Designing a nanobody against MtrB

The target is the transcription attenuation protein MtrB from Bacillota: MDEYIVVKALENGVNIIGLTSGKDTKFHHTEKLDKGEVFLAQFTDVTTAIKINGAAEIYTKHGKLMSDAR

The starting nanobody, numbered sequentially like the target, is: QVQLVESGGGLVQAGGSLRLSCAASGRLSGINILGWFRQAPGKEREFVAAIYRIIPIAYYADSVKGRFTISRDNAKNTVYLQMNSLKPEDTAVYYCAASNTLKLNDFRLENVDYWGQGTQVTVSS

Predicted structure:
């Protein structure tokens, strides 16, 4: 368990999407968070990229990031 | 197999403070969330506070927000509950708990994988 992010939703309906990134990027699962919910998302051999749809705080080992809402 | 051992409980007067400790040992790699529940006599065991094992992001029950602080010492695999401004209604057995669940807000009775033995906290008026 080497790589992860933690996502805190700032609005209802934030989606966390696990992807296998490569020549043909493949979508394989999602998690839905409502406002205030917090999720630990792990990178794996299958989940090599994570896409976040919605306003959220994103905590990484390198620091805090923000995603933007529409 | 994970073992959780609580300490630091005792008798304290209202307005006082206590710090509980929970030492975790064993196969910790599958444990994502550590935290505390409490149970007063005749009541259901209730959530108090939770924290991720690998990053210090925490979640609190409304009844303890602003008074209790959960923290951790990664090097010691130990989680702490600092309880300030204690009230008689905080009197309970406090249980350390561990879970492999990924969503912090899913740290509930039904999702707990390991429990400690409990430590008594008694707050007198």
């Amino acid at each position: 368990m080497d790589e992860y992010i933690v996502v805190k939703a700032l609005e209802n309906g934030v989606n966390i999407i696990g992807l296998t990134s490569g020549k043909d990027t493949k979508f394989h699962h999602t998690e839905k968070l409502d406002k205030g919910e917090v999720f630990l998302a792990q990178f794996t051999d299958v989940t090599t990229a994570i896409k976040i749809n919605g306003a959220a705080e994103i905590y990484t080992k390198h620091g805090k990031l923000m995603s933007d809402a529409r | 197999q994970v073992q959780l051992v609580e300490s630091g409980g005792g008798l304290v007067q209202a307005g006082g403070s206590l710090r509980l400790s929970c030492a975790a040992s064993g196969r910790l790699s599958g444990i994502n969330i550590l935290g505390w529940f409490r149970q007063a006599p005749g009541k259901e065991r209730e959530f108090v506070a939770a924290i991720y094992r690998i990053i210090p992001i925490a979640y609190y029950a409304d009844s303890v927000k602003g008074r209790f602080t959960i923290s951790r010492d990664n090097a010691k695999n130990t989680v702490y509950l600092q309880m300030n401004s204690l009230k008689p209604e905080d009197t309970a057995v406090y249980y350390c708990a561990a879970s492999n669940t990924l969503k912090l807000n899913d740290f509930r009775l039904e999702n707990v994988d390991y429990w400690g033995q409990g430590t008594q906290v008694t707050v007198s008026s």

All structures and effects described here come from computation, and none has been confirmed by experiment.

Candidate 1 makes I57V in the starting design, the first incumbent. The binder's I57, in CDR2, rests on target V6 and Y59. True or false: the mutation is expected to cost some binding.

Prediction: False; binding is retained, and the incumbent stays. Valine reaches the same residues, so the extra carbon seems dispensable here.

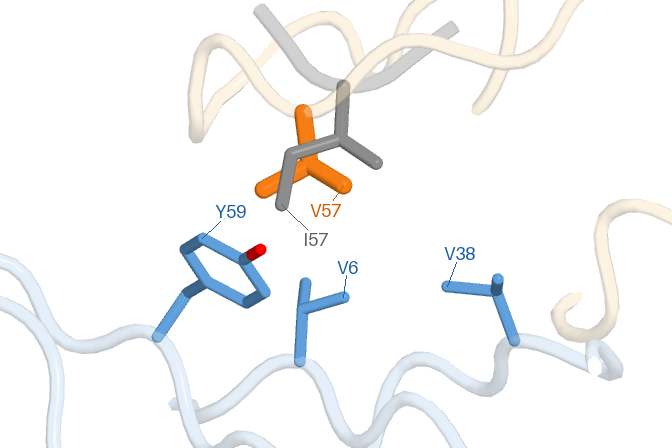
I57V beside target V6, V38 and Y59, with the old side chain gray, the new one orange and the target blue. Each close-up shows one of several predicted models, with close polar atoms joined by dashes; the description keeps to bonds found in a majority of the models.

Candidate 2 is I57L+L102S+L104M+N105D, pairing position 57 with changes in CDR3. Binder L102 packs against target F39 and L40, L104 against V38, and N105 against E37, and each also hydrogen-bonds to the target's backbone. Does the set favour or disfavour modelled binding?

Prediction: It strongly disfavours it, leaving no reliable pose. Serine offers less packing surface and aspartate may repel target E37, but no single mutation can be blamed.

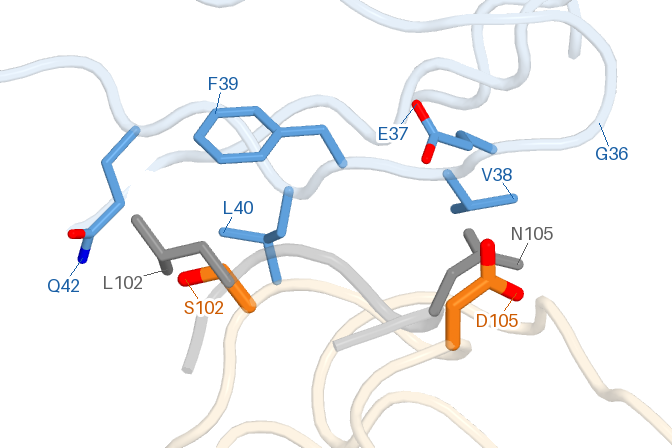
L102S and N105D near target E37, V38, F39 and L40.

Candidate 3 is I54G, in CDR2, where isoleucine contacts target Y4 and L40. Is the computed effect on affinity positive, negative or null?

Prediction: Negative, and the placement becomes uncertain. Glycine probably gives up useful hydrophobic contact and loosens the loop.

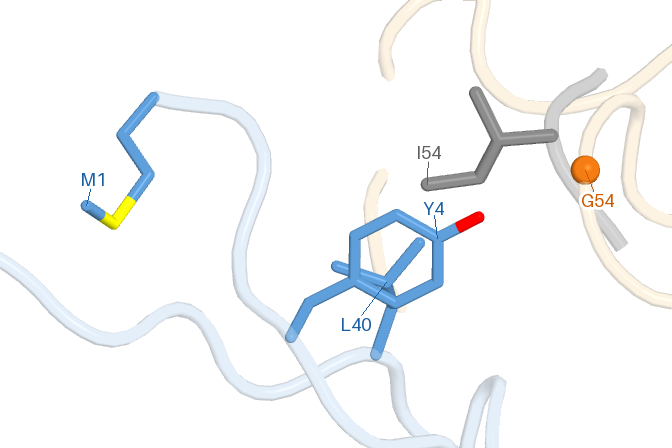
I54G with target M1, Y4 and L40.

Candidate 4 is S29Q+N32T+L104A+N105A. In CDR1, S29 has no consistent partner and N32 only grazes target Q42, while L104 and N105 lie against target V38 and E37. Does the combination impair predicted binding?

Prediction: Yes, severely, and no dependable pose emerges. Truncating the CDR3 side chains is a plausible cause, though the CDR1 mutations may contribute.

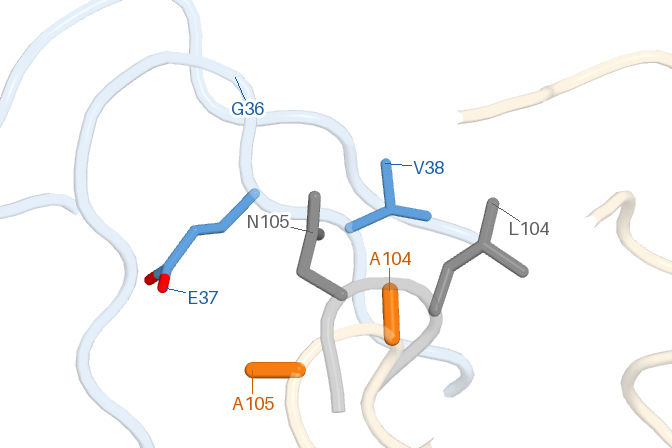
L104A and N105A near target G36, E37 and V38.

Candidate 5 is I54W, again replacing the isoleucine that touches target Y4 and L40. True or false: the model has this weakening binding.

Prediction: True, and the pose is uncertain. Since glycine also fares badly, the site may need a side chain of moderate size.

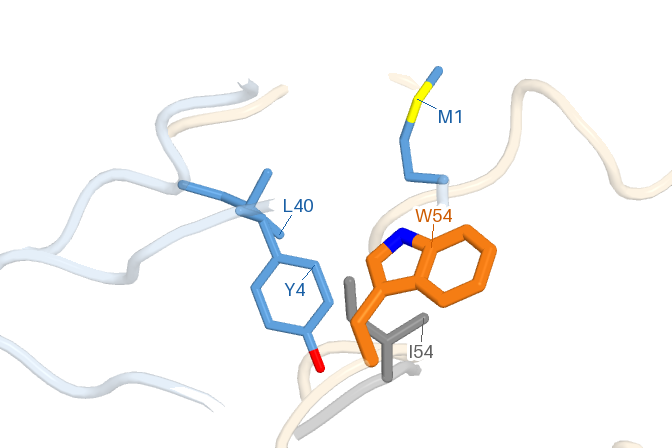
I54W with target M1, Y4 and L40.

Candidate 6 is L102F. The leucine covers target F39 and L40 and pairs its backbone with that of L40. Is modelled binding favoured or disfavoured?

Prediction: Neither, it seems, so the incumbent stands. Phenylalanine keeps those interactions and extends to target Q42, suggesting spare room but little reward for hydrophobic bulk alone.

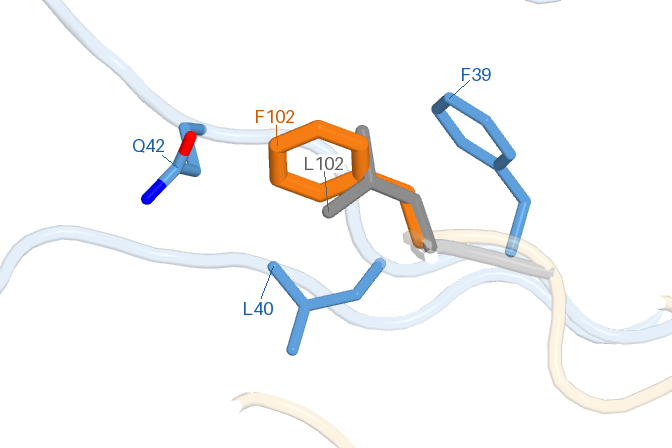
L102F with target F39, L40 and Q42.

Candidate 7 is L104V. This leucine meets target V38 through both side-chain packing and a backbone hydrogen bond. Is the expected effect on affinity positive, negative or null?

Prediction: Strongly negative, with no trustworthy pose. Valine is shorter and branches next to the backbone, so leucine's shape may matter as much as its hydrophobicity.

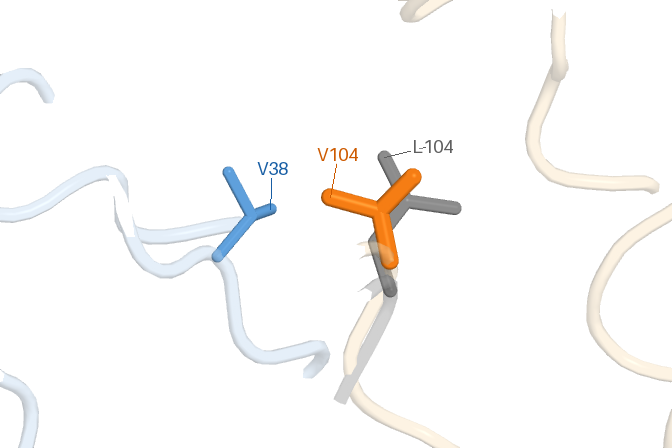
L104V beside target V38.

Candidate 8 is Y52M+I54L+L102W+L104W. The binder's Y52, in CDR2, lies on target V6, V38 and L40 and hydrogen-bonds to the backbone of the last two. I54, L102 and L104 cover target Y4, F39, L40 and V38 between them. Is computed binding impaired?

Prediction: Yes, badly, and the binder cannot be placed with confidence. Losing the ring at 52 or crowding CDR3 with tryptophans could each be responsible.

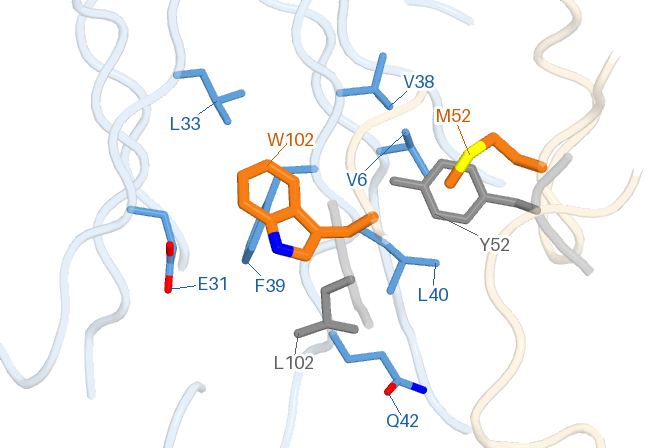
L102W and Y52M among target V6, V38, F39, L40 and Q42.

Candidate 9 is Y52F+Y59F+L102R+K103R. Binder Y52 and L102 both contact target L40, the binder's own Y59 in CDR2 has no steady partner, and K103 touches target L33 and forms a salt bridge with E37. True or false: predicted binding suffers.

Prediction: False; binding gains, and this becomes the incumbent. F52 keeps its packing without the hydroxyl's hydrogen bonds, and F59 now meets target V38. R102 preserves leucine's contacts and adds a hydrogen bond to target Q42. R103 forms salt bridges with target E31 and E37, hydrogen-bonds to the K32 backbone and packs on F39. Elsewhere, binder I54 loses touch with target L40. Nonpolar rings over the valines and long cations near the polar residues plausibly suit this surface, but their contributions cannot be separated.

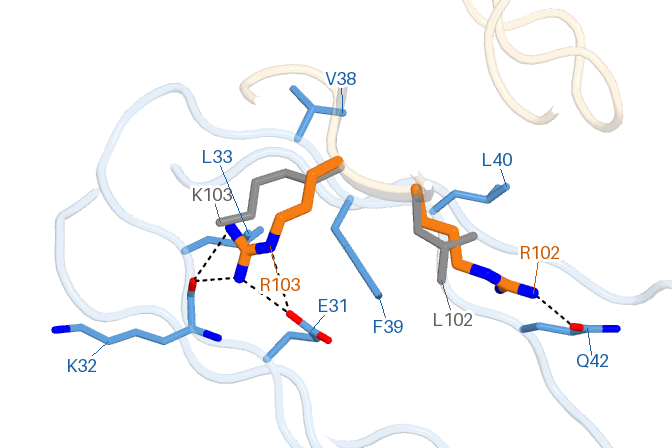
K103R and L102R with target E31, K32, F39, L40 and Q42.

Candidate 10 makes I57V in this new incumbent, where I57 still sits on target V6 and Y59. Does it favour or disfavour modelled binding?

Prediction: It greatly favours it and is carried forward. Valine's own partners are unchanged, but binder I55 trades target I5 for Y59 and K61, and R102 gains a hydrogen bond to the target's L40 backbone. The smaller residue may let CDR2 settle differently. As the same mutation was neutral earlier, its benefit appears to depend on the surrounding sequence.

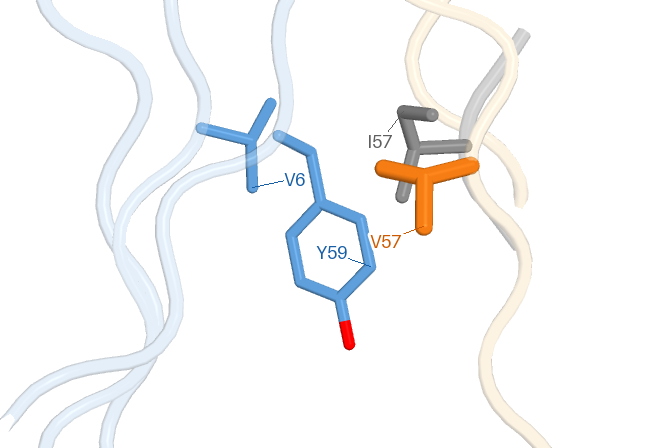
I57V with target V6 and Y59.

Candidate 11 is N105Q. The asparagine lies against target E37 and hydrogen-bonds to the V38 backbone. Is the computed effect on affinity positive, negative or null?

Prediction: Positive, and Q105 joins the incumbent. The contacts are the same and do not explain the gain, although the longer amide might reach its partner more comfortably.

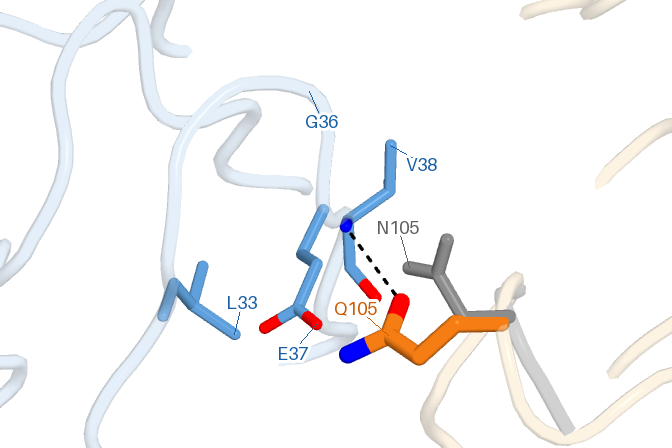
N105Q with target L33, G36, E37 and V38.

Candidate 12 is F52Y+V57I+F59Y+R102K. Binder F52, V57 and F59 now all touch target V6, and both rings touch V38. R102 packs on target F39 and L40 and hydrogen-bonds to L40 and Q42. Does the set impair predicted binding?

Prediction: Yes, heavily. Y52 regains a hydrogen bond to the target's V38 backbone, but binder Y59 loses contact, and K102 keeps only F39 packing and the backbone pairing with L40. These losses and the reversal of the helpful I57V may all contribute.

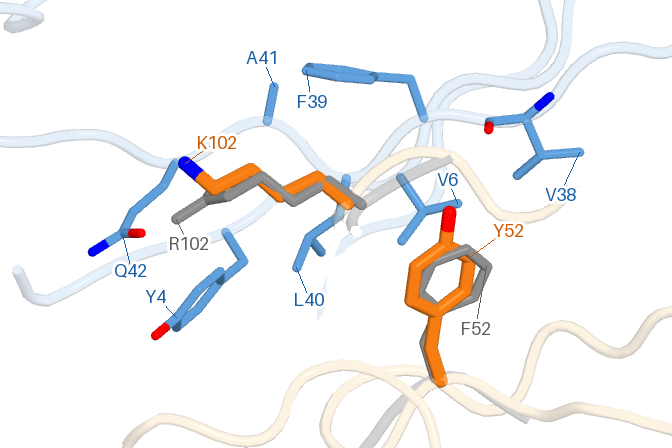
R102K and F52Y with target V6, V38, F39, L40 and Q42.

Candidate 13 is R108K, at a CDR3 position with no lasting target contact. True or false: some binding is expected to be lost.

Prediction: False; binding is retained, as is the incumbent. Lysine preserves the charge and likewise stays off the target.

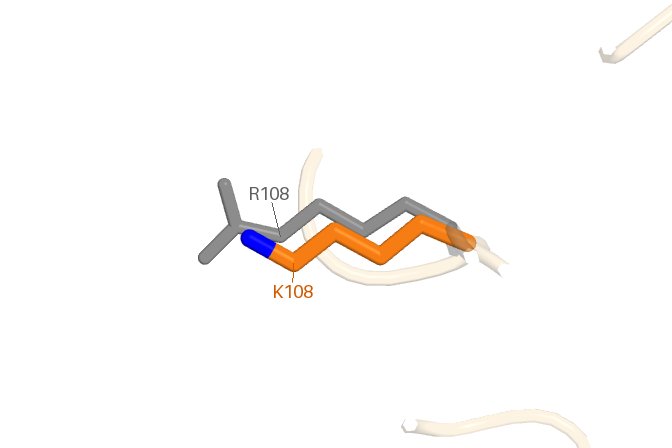
R108K, with no target residue near enough to draw.

Candidate 14 is N32H, in CDR1, where the asparagine now touches target L40. Is modelled binding favoured or disfavoured?

Prediction: Apparently neither, and the mutation is not kept. Histidine also touches L40, while binder R102 loses its additional hydrogen bond to that residue's backbone at no evident cost.

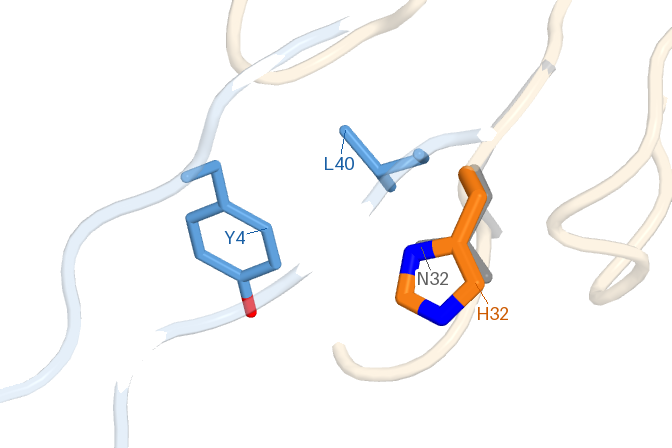
N32H near target Y4 and L40.

Candidate 15 is L104F, replacing the leucine that packs and pairs backbones with target V38. Is the expected effect on affinity positive, negative or null?

Prediction: Sharply negative. The backbone bond survives but the packing disappears, and a new hydrogen bond from binder Q105 to the target's G36 backbone does not compensate. Together with L104V, this suggests a close fit that neither a smaller nor a larger residue reproduces.

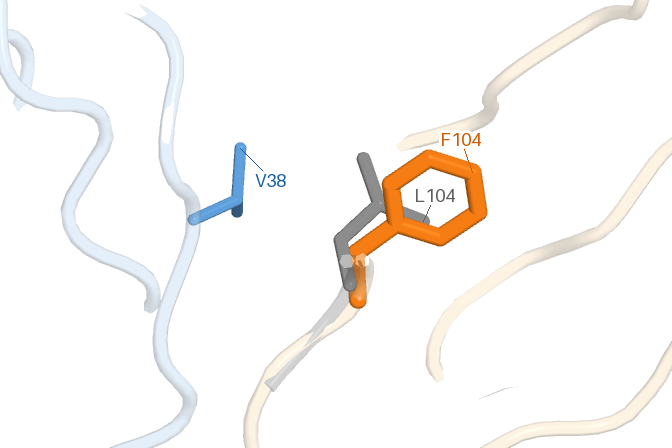
L104F beside target V38.

Candidate 16 is I54V. In the incumbent, I54 touches only target Y4. Is computed binding impaired?

Prediction: No; it is left intact, and the incumbent stays. Valine contacts target Y4 and L40, consistent with a preference for a modest branched side chain.

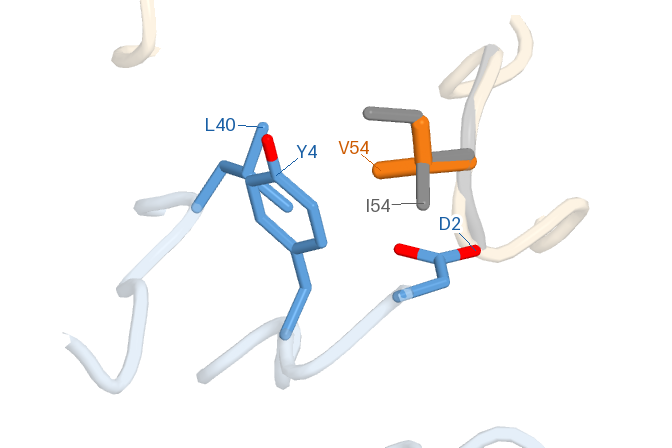
I54V with target D2, Y4 and L40.

Candidate 17 is F52Y+I55L+L104Y+Q105H. Binder F52 covers target V6, V38 and L40, and I55 in CDR2 spans Y4, V6, Y59, T60 and K61. L104 and Q105 both hydrogen-bond to target V38, packing on it and on E37 respectively. True or false: predicted binding falls.

Prediction: True, and by a lot. Y52 packs as before, L55 exchanges target Y59 for I5, Y104 loses the V38 packing, and H105 loses its hydrogen bond. Y104 is a likely contributor given L104F, but it is not isolated here.

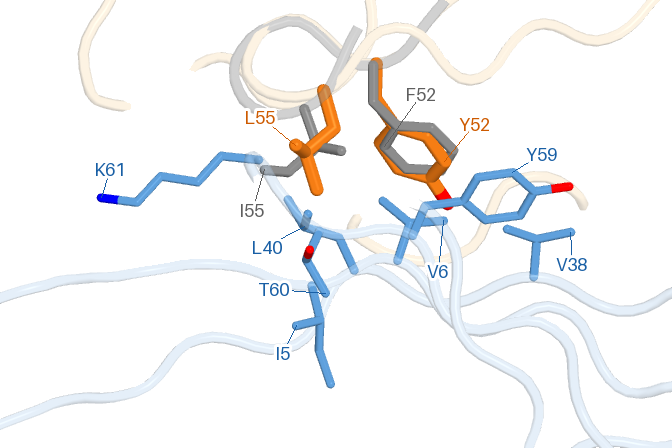
I55L and F52Y with target I5, V6, V38, L40, Y59 and K61.

The best design overall is candidate 11, carrying Y52F+I57V+Y59F+L102R+K103R+N105Q. It has a confidently modelled interface and is predicted to bind far better than the start: QVQLVESGGGLVQAGGSLRLSCAASGRLSGINILGWFRQAPGKEREFVAAIFRIIPVAFYADSVKGRFTISRDNAKNTVYLQMNSLKPEDTAVYYCAASNTRRLQDFRLENVDYWGQGTQVTVSS

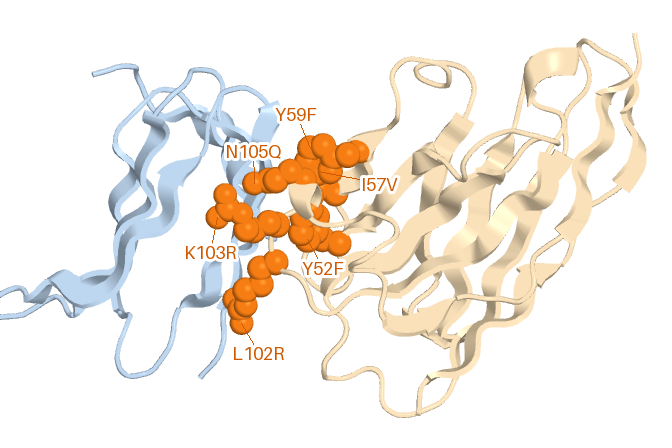
The final complex, with the target pale blue, the binder pale orange and the mutated side chains as orange spheres.

The predictions favour a binder whose CDR3 pairs backbones with the target's E37 to Q42 strand through positions 102 and 104. They prefer leucine at 104 against target V38 and glutamine at 105 beside E37. Arginines at 102 and 103 reach target Q42 and the acidic E31 and E37, though their advantage is seen only in combination with other mutations.

In CDR2, the predictions favour hydrophobic cover for target Y4, V6, V38, L40 and Y59: phenylalanines at 52 and 59, also supported only as part of a group, isoleucine or valine at 54, isoleucine at 55, and valine at 57 in this setting. Binder positions 32 and 108 tolerate the substitutions tried alone. The changes to avoid are glycine or tryptophan at 54 and, above all, replacing L104, since every candidate that does so is predicted to bind far worse.